The target is the DUF7674 domain-containing protein from Chitinophaga, possibly one domain of a longer chain.

Target sequence: MLPDNTIAAIIGSQIPELTLTLQTLRKPALYKIIHAFTDYTSSMIATKNWAEVKKCCAFAGVLYRNGSQGLRNAIENVYVYGLSPTLPTQRQAPGILLPASLQSLRMQQLRAATI

Starting binder, a 94-residue minibinder: MSEILDRVERVARELSRLPAGSVSPEELADRAGLRRLIEAGKRIGDEEARLELTTAFTGLRQTFMQAVRTGDWRAVFRLLRQAKRLVREFERRQ

Co-folded model of the target and the binder:
Amino acid sequence: MLPDNTIAAIIGSQIPELTLTLQTLRKPALYKIIHAFTDYTSSMIATKNWAEVKKCCAFAGVLYRNGSQGLRNAIENVYVYGLSPTLPTQRQAPGILLPASLQSLRMQQLRAATI
Amino acid sequence: MSEILDRVERVARELSRLPAGSVSPEELADRAGLRRLIEAGKRIGDEEARLELTTAFTGLRQTFMQAVRTGDWRAVFRLLRQAKRLVREFERRQ
């Protein structure tokens, strides 16, 4: 399990474009860190950079699998929830799929909304 | 990558026996080989393996530097065992 205080550095290592943003947040809560990551992925979707979107989704899966409960909660409630309405359909970008664990979270969220 | 992880472990064991020194945590992490380890992970061609191994190695480097500051090395040894398992599994698949 990755310690929570390593997550900003890990994200900055994989997505150098976020390094400055994460440095300016000063001791940020996991939710703020993941919100910045979500905004980056959303930006890549908006510009149709599908290679980067695929990498970001795979990386979110790695974080979810190796993180604390707090990090897993942030991936579920900020990343998956926030991206769900902007993710392309199969027709728009075939092959852009959430990792299985994250797709399961998305489906659980959709089921809960029908209550 | 296994040889570098063995060196990281040896350095961590030596440092865990000593009071905090004047050498910077970043310099000690580099002497142990953590920069080289991360660079090696980044050269992995398979995207899934690259993401998983570089994430583990970066987490290890950050935790190592914290242990230099705090003197608590338990998380470093836990992450070392995890990183070694990941490297072994990756090398078996090659």
């Amino acid at each position: 399990m990755l310690p929570d205080n390593t997550i900003a550095a890990i994200i900055g290592s994989q997505i150098p474009e976020l390094t400055l943003t994460l440095q300016t947040l000063r001791k940020p809560a996991l939710y703020k860190i993941i919100h910045a990551f979500t905004d980056y992925t959303s930006s890549m979707i908006a510009t149709k950079n599908w290679a980067e979107v695929k990498k970001c989704c795979a990386f979110a899966g790695v974080l979810y699998r190796n993180g604390s409960q707090g990090l897993r909660n942030a991936i579920e409630n900020v990343y998956v929830y926030g991206l769900s309405p902007t993710l392309p359909t199969q027709r728009q970008a075939p092959g852009i799929l959430l990792p299985a664990s994250l797709q399961s979270l998305r489906m659980q969220q959709l089921r809960a909304a029908t209550i | 990558m296994s040889e570098i992880l063995d060196r990281v472990e040896r350095v961590a064991r030596e440092l865990s026996r000593l009071p905090a020194g004047s050498v910077s945590p970043e310099e000690l992490a580099d002497r142990a080989g953590l920069r080289r380890l991360i660079e090696a992970g980044k050269r992995i061609g398979d995207e899934e393996a690259r993401l998983e191994l570089t994430t583990a190695f970066t987490g290890l480097r950050q935790t190592f530097m914290q242990a230099v500051r705090t003197g608590d090395w338990r998380a470093v040894f836990r992450l070392l065992r995890q990183a070694k398992r990941l490297v072994r599994e990756f090398e078996r698949r090659q």

The structures and the binding outcomes in this document are all computed; none of them has been measured.

## Step 1: Glu47Tyr and Gly59Ile

Both changes are on the binder's helix 4. In the baseline, Glu47 makes only marginal contact with the target's Lys55, and Gly59 sits lightly against target Leu2, Thr6 and Ile10. Evaluated together, Glu47Tyr and Gly59Ile give a binder predicted to bind far more weakly than the baseline, which stays unchanged. The model finds no reliable placement for the variant, so there are no new contacts to read. A likely factor is size: both new side chains are much bulkier, and Gly59 lies close to the target. The pair doesn't show which change matters more.

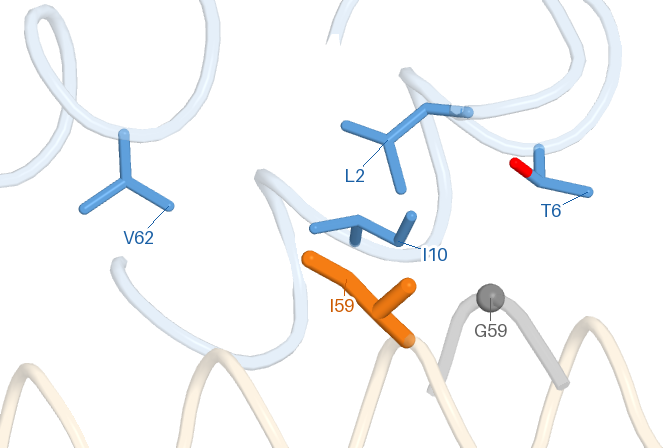
Gly59Ile on the binder, with the old residue in gray, the new one in orange, and target residues Leu2, Thr6, Ile10 and Val62 in blue. These views use one predicted model apiece and draw its polar contacts as dashes; some don't hold up in repeat predictions, and the text doesn't count them.

## Step 2: Lys42Arg and Thr55Asn

Lys42, on helix 3, just reaches the target's Ser13. Thr55, in the middle of helix 4, rests against target Leu2, Ile10 and Val62. As a variant of the baseline, Lys42Arg with Thr55Asn is predicted to be a much weaker binder of the target, and neither change is kept. The binder's position is again uncertain. Lys42Arg keeps the positive charge, so the more suspect change is Thr55Asn, which puts a larger, more polar group among greasy target side chains. That remains an inference, since the two are not separated.

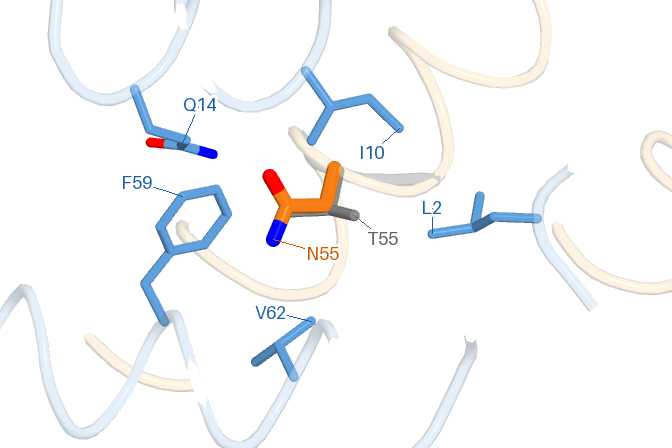
Thr55Asn laid onto the earlier design's pose, near target residues Leu2, Ile10, Gln14, Phe59 and Val62.

## Step 3: Ser16Ala

Ser16 is on helix 1 and has no lasting contact with the target. The predicted affinity of the Ser16Ala variant, set against the baseline, comes out about even, and the baseline stays as it was. Ala16 doesn't touch the target either. Elsewhere, the binder's Thr55 now hydrogen-bonds to target Gln14, with no visible gain in predicted binding. A small change away from the interface would be expected to matter little.

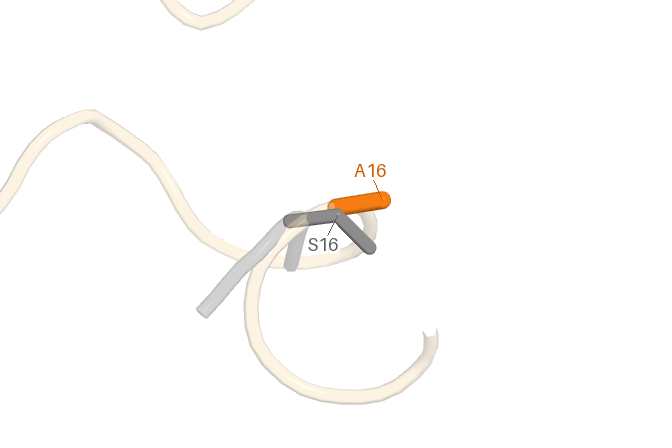
Ser16Ala on helix 1 of the binder, with no target residue close enough to be drawn.

## Step 4: Ala67Gly

Ala67 lies towards the end of helix 4 and makes no steady contact with the target. The model suggests that Ala67Gly leaves affinity for the target lower than before, so Ala67 stays. Gly67 makes no contact either, so the interface doesn't explain the loss. Glycine is more flexible than alanine and favors helices less, so a less stable helix 4, which carries most of the interface, is a plausible cause.

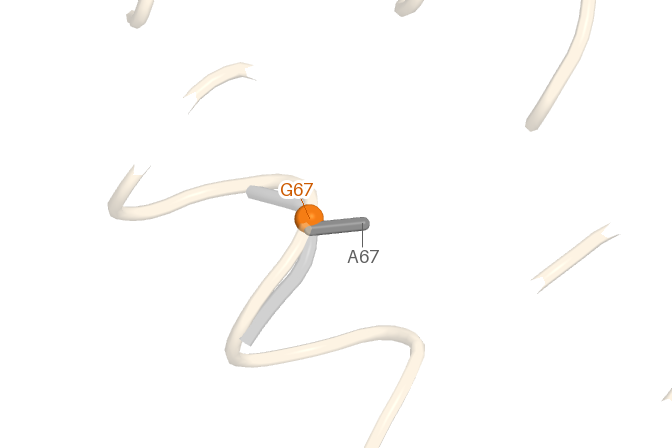
Ala67Gly on helix 4 of the binder, with no target residue close enough to be drawn.

## Step 5: Glu52Arg

Glu52, on helix 4, forms a salt bridge with the target's Arg65. With Glu52Arg, binding is predicted to be far weaker than for the baseline, which keeps its glutamate. The variant has no dependable placement. The probable reason is charge: an attraction between opposite charges becomes a repulsion between two arginines.

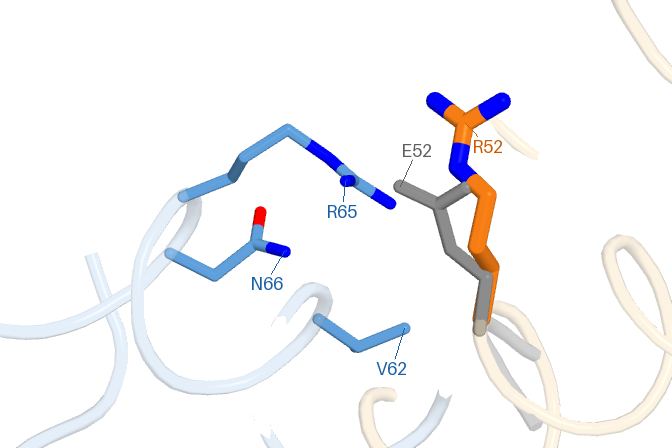
Glu52Arg on the binder, facing target residues Val62, Arg65 and Asn66.

## Step 6: Glu47Asp and Leu79Lys

Glu47 is still at the edge of contact with target Lys55. Leu79, on helix 5, sits against the target's Pro3. Evaluated as a pair, Glu47Asp and Leu79Lys are predicted to bind much more weakly than the baseline, and both are dropped. The model can't place this binder with confidence. Glu47Asp keeps the charge and only shortens the side chain, so Leu79Lys, which swaps a greasy residue for a charged one beside a proline, looks like the costlier change. The pair can't prove it.

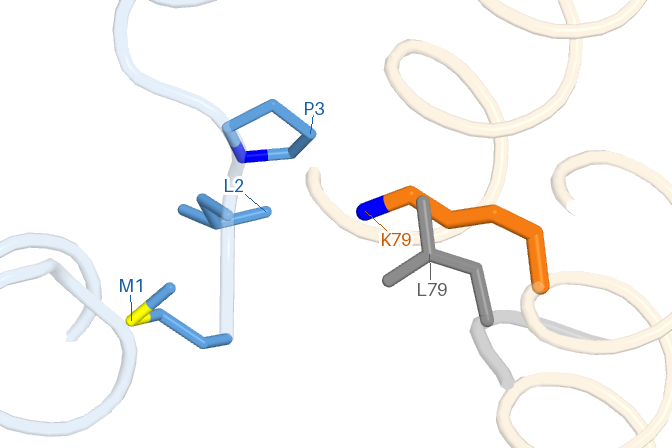
Leu79Lys on helix 5 of the binder, near target residues Met1, Leu2 and Pro3.

## Step 7: Glu47Ala and Glu52Phe

Glu47 has its slight contact with target Lys55, and Glu52 its salt bridge with target Arg65. As a variant of the baseline, Glu47Ala with Glu52Phe is predicted to be a far weaker binder of the target. The baseline is unchanged. No trustworthy pose emerges. Both changes remove a negative charge from a stretch that faces positively charged target residues, and phenylalanine can't replace the salt bridge to Arg65. How the loss divides between them is unknown.

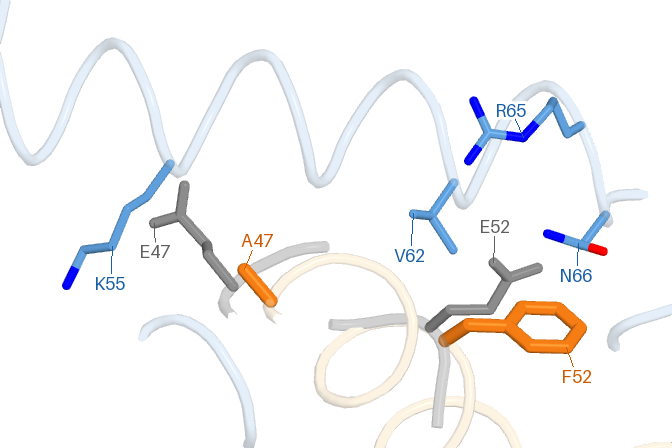
Glu47Ala and Glu52Phe on the binder, with target residues Lys55, Val62, Arg65 and Asn66.

## Step 8: Glu52Lys and Thr55Gly

This pair alters the Glu52 salt bridge to target Arg65 and the Thr55 contacts with target Leu2, Ile10 and Val62. The predicted affinity of the Glu52Lys and Thr55Gly variant, set against the baseline, comes out far behind, and neither change is carried forward. Its position on the target is unresolved. Lysine would be expected to repel Arg65, while glycine has no side chain to fill the space threonine occupied. Either could contribute.

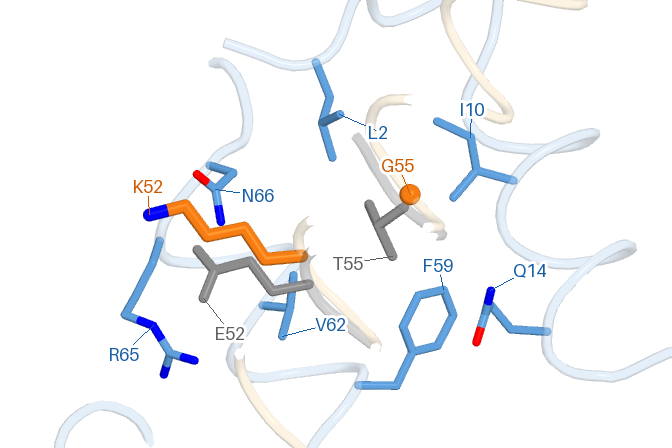
Glu52Lys and Thr55Gly on the binder, with target residues Leu2, Ile10, Gln14, Phe59, Val62, Arg65 and Asn66.

## Step 9: Arg78Met

Arg78, on helix 5, uses its side chain to hydrogen-bond to the backbone of the target's Met1. The model suggests that Arg78Met leaves affinity for the target much lower than before, so Arg78 stays. The variant settles into no clear pose. Methionine is of similar length but can't make that hydrogen bond, which may be why it falls short.

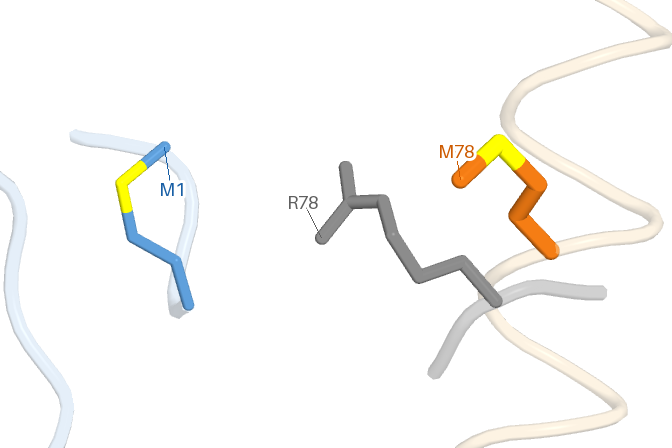
Arg78Met laid onto the earlier design's pose, beside target residue Met1.

## Step 10: Glu47Lys

This time position 47 changes alone, from a glutamate that lightly touches target Lys55. With Glu47Lys, binding is predicted to be weaker than for the baseline, which keeps Glu47. Lys47 has no steady contact with the target, though the binder's Leu51 now also reaches target Val62. The new lysine probably avoids Lys55 because both are positively charged.

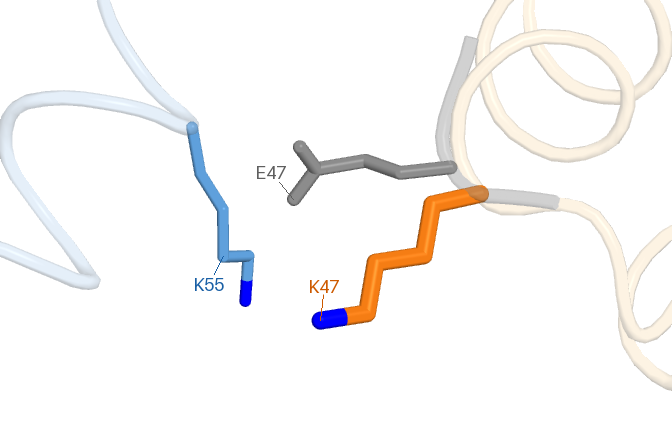
Glu47Lys on helix 4 of the binder, near target residue Lys55.

## Step 11: Glu47Met

The same glutamate, with the same slight contact to target Lys55, becomes methionine. Evaluated alone, Glu47Met gives a binder predicted to bind more strongly than the baseline. It is carried forward, and the baseline now has Met47. The new side chain lies against target Lys54 and Lys55, and the binder's Thr55 gains a hydrogen bond to target Gln14. A likely reason is that methionine, long and uncharged, can rest along the greasy part of the lysine side chains without the repulsion a lysine would bring.

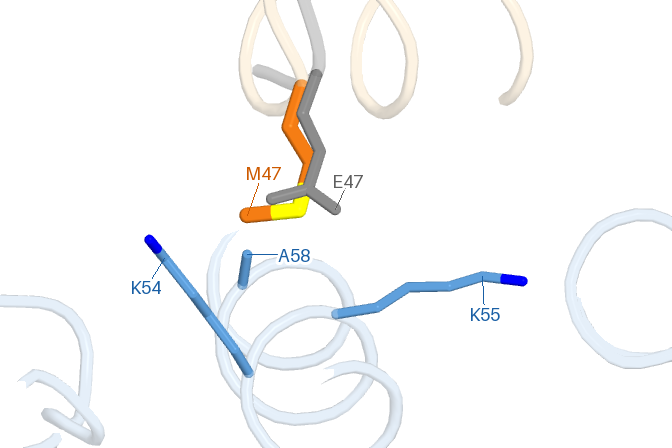
Glu47Met on helix 4 of the binder, with target residues Lys54, Lys55 and Ala58.

## Step 12: Met47Asp and Leu51Ala

Met47 now covers target Lys54 and Lys55, and Leu51, one turn further along helix 4, sits against target Ala58 and Phe59. As a variant of the baseline, Met47Asp with Leu51Ala is predicted to be a much weaker binder of the target, and Met47 and Leu51 stay. The model loses its confident placement. Both changes shorten a side chain that gives greasy contact, which probably leaves this end of the helix poorly packed. Their separate shares are unknown.

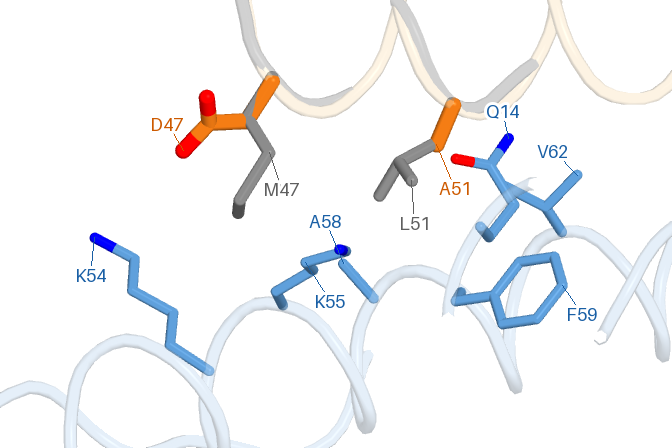
Met47Asp and Leu51Ala laid onto the earlier design's pose, with target residues Gln14, Lys54, Lys55, Ala58, Phe59 and Val62.

## Step 13: Thr55Ile

In the current baseline, Thr55 touches target Ile10 and Val62 and hydrogen-bonds to target Gln14. The predicted affinity of the Thr55Ile variant, set against the baseline, comes out far behind, so the threonine remains. Ile55 touches more of the target, meeting Leu2, Ile10, Phe59 and Val62, but it can't hydrogen-bond to Gln14 through its side chain. Losing that bond may be part of the cost, though the contacts don't fully explain so large a drop.

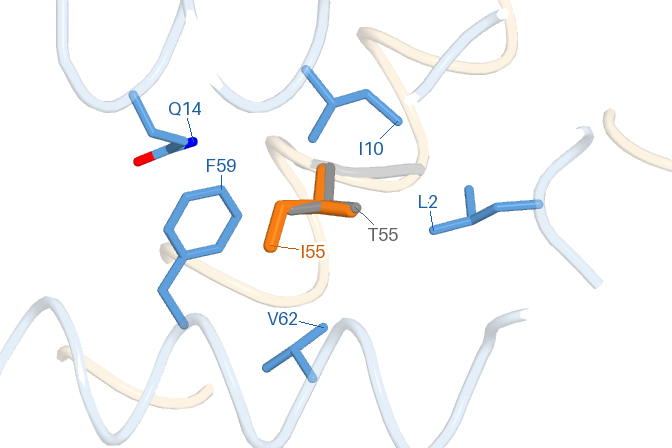
Thr55Ile on the binder, surrounded by target residues Leu2, Ile10, Gln14, Phe59 and Val62.

## Step 14: Lys42Val and Thr58Ala

Lys42 again just reaches target Ser13, and Thr58, on helix 4, leans on target Ile10. The model suggests that Lys42Val with Thr58Ala leaves affinity for the target far lower than before. Both original residues are kept. The variant has no reliable pose. Alanine is smaller than threonine and offers Ile10 less to pack against, while valine gives up a positive charge. The pair leaves open which matters.

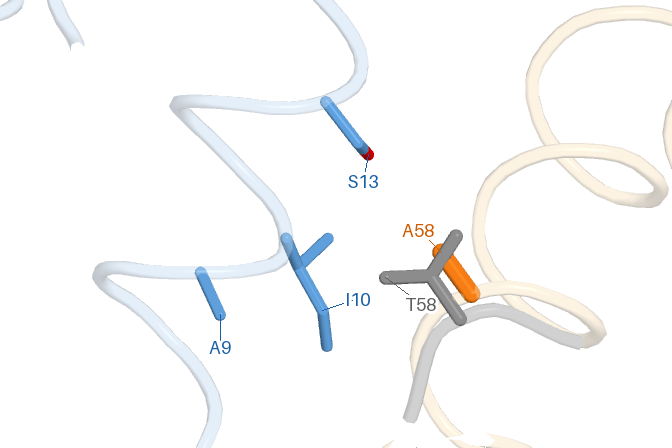
Thr58Ala on helix 4 of the binder, near target residues Ala9, Ile10 and Ser13.

## Step 15: Glu14Arg and Leu18Arg

Glu14 is on helix 1 and Leu18 in the loop after it. Neither has a lasting contact with the target. With Glu14Arg and Leu18Arg, binding is predicted to be stronger than for the baseline, and both are carried forward. The new arginines don't touch the target either. The one gain is elsewhere, where the binder's Leu51 now also sits against target Gln14. The contacts don't explain the improvement, and the two changes can't be credited separately.

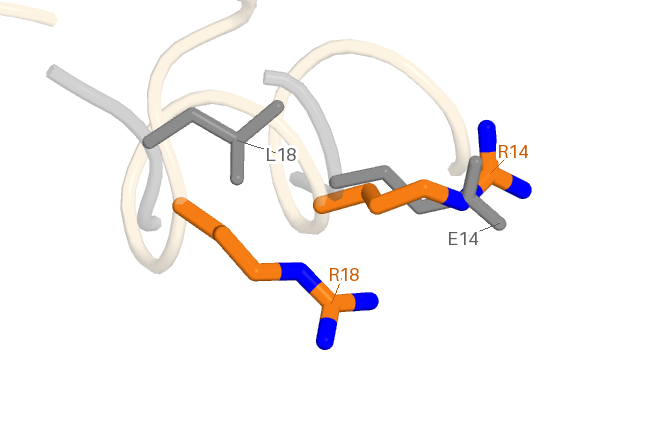
Glu14Arg and Leu18Arg on the binder, with no target residue close enough to be drawn.

## Step 16: Glu52Leu and Arg78Asn

In this baseline, Glu52 holds its salt bridge with target Arg65 and also hydrogen-bonds to target Asn66, while Arg78 has only a faint contact with target Met1. Evaluated together, Glu52Leu and Arg78Asn are predicted to bind far more weakly than the baseline, which stands. The binder shifts to a different pose, where Leu52 lies against target Leu2 and Asn66 and Asn78 has no steady contact. Leucine can't form the salt bridge, a likely part of the loss, but the pair was tested only together.

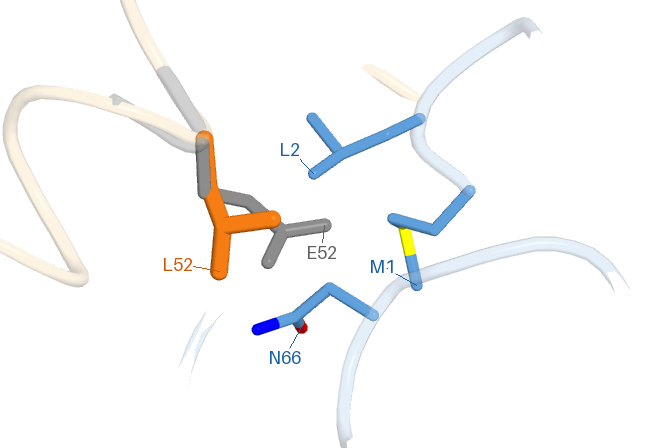
Glu52Leu with the old binder laid onto the new pose, near target residues Met1, Leu2 and Asn66.

## Overall best

The best design is the baseline left after step 15. It carries Glu47Met, Glu14Arg and Leu18Arg, and is predicted to bind far more strongly than the starting binder.

Final binder: MSEILDRVERVARRLSRRPAGSVSPEELADRAGLRRLIEAGKRIGDMEARLELTTAFTGLRQTFMQAVRTGDWRAVFRLLRQAKRLVREFERRQ

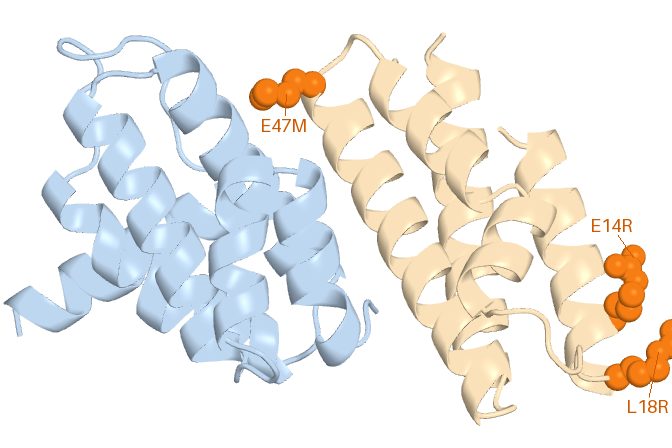
The whole complex, with the target in pale blue, the binder in pale orange, and the side chains that differ from the start as orange spheres.

## What this target wants from a binder

The predictions favor a binder whose helix 4 carries most of the interface. At position 47, beside target Lys54 and Lys55, they favor a long, uncharged side chain such as methionine; lysine does worse there. Leucine at 51 suits target Ala58 and Phe59, though its loss was tested only alongside a change at 47.

Position 52 calls for a negative charge to pair with target Arg65. Arginine alone is heavily penalized, and lysine, phenylalanine and leucine all fail in pairs. Position 55 favors threonine, small and able to hydrogen-bond to target Gln14. Isoleucine fails alone despite its wider contact, and asparagine and glycine fail in company. Threonine at 58 and glycine at 59 are best left alone, with less certainty. Gln62 and Gln66, which reach target Thr6, Ala9 and Asn5, were never varied.

On helix 5, Leu79 meets target Pro3, and a charged replacement is best avoided, though that too was tested only in a pair. Arg78 is worth keeping, even though its contact with target Met1 is faint in the later baseline. Away from the interface, Ala67Gly shows that a residue can matter without touching the target, and the arginines at 14 and 18 help for reasons the contacts don't reveal.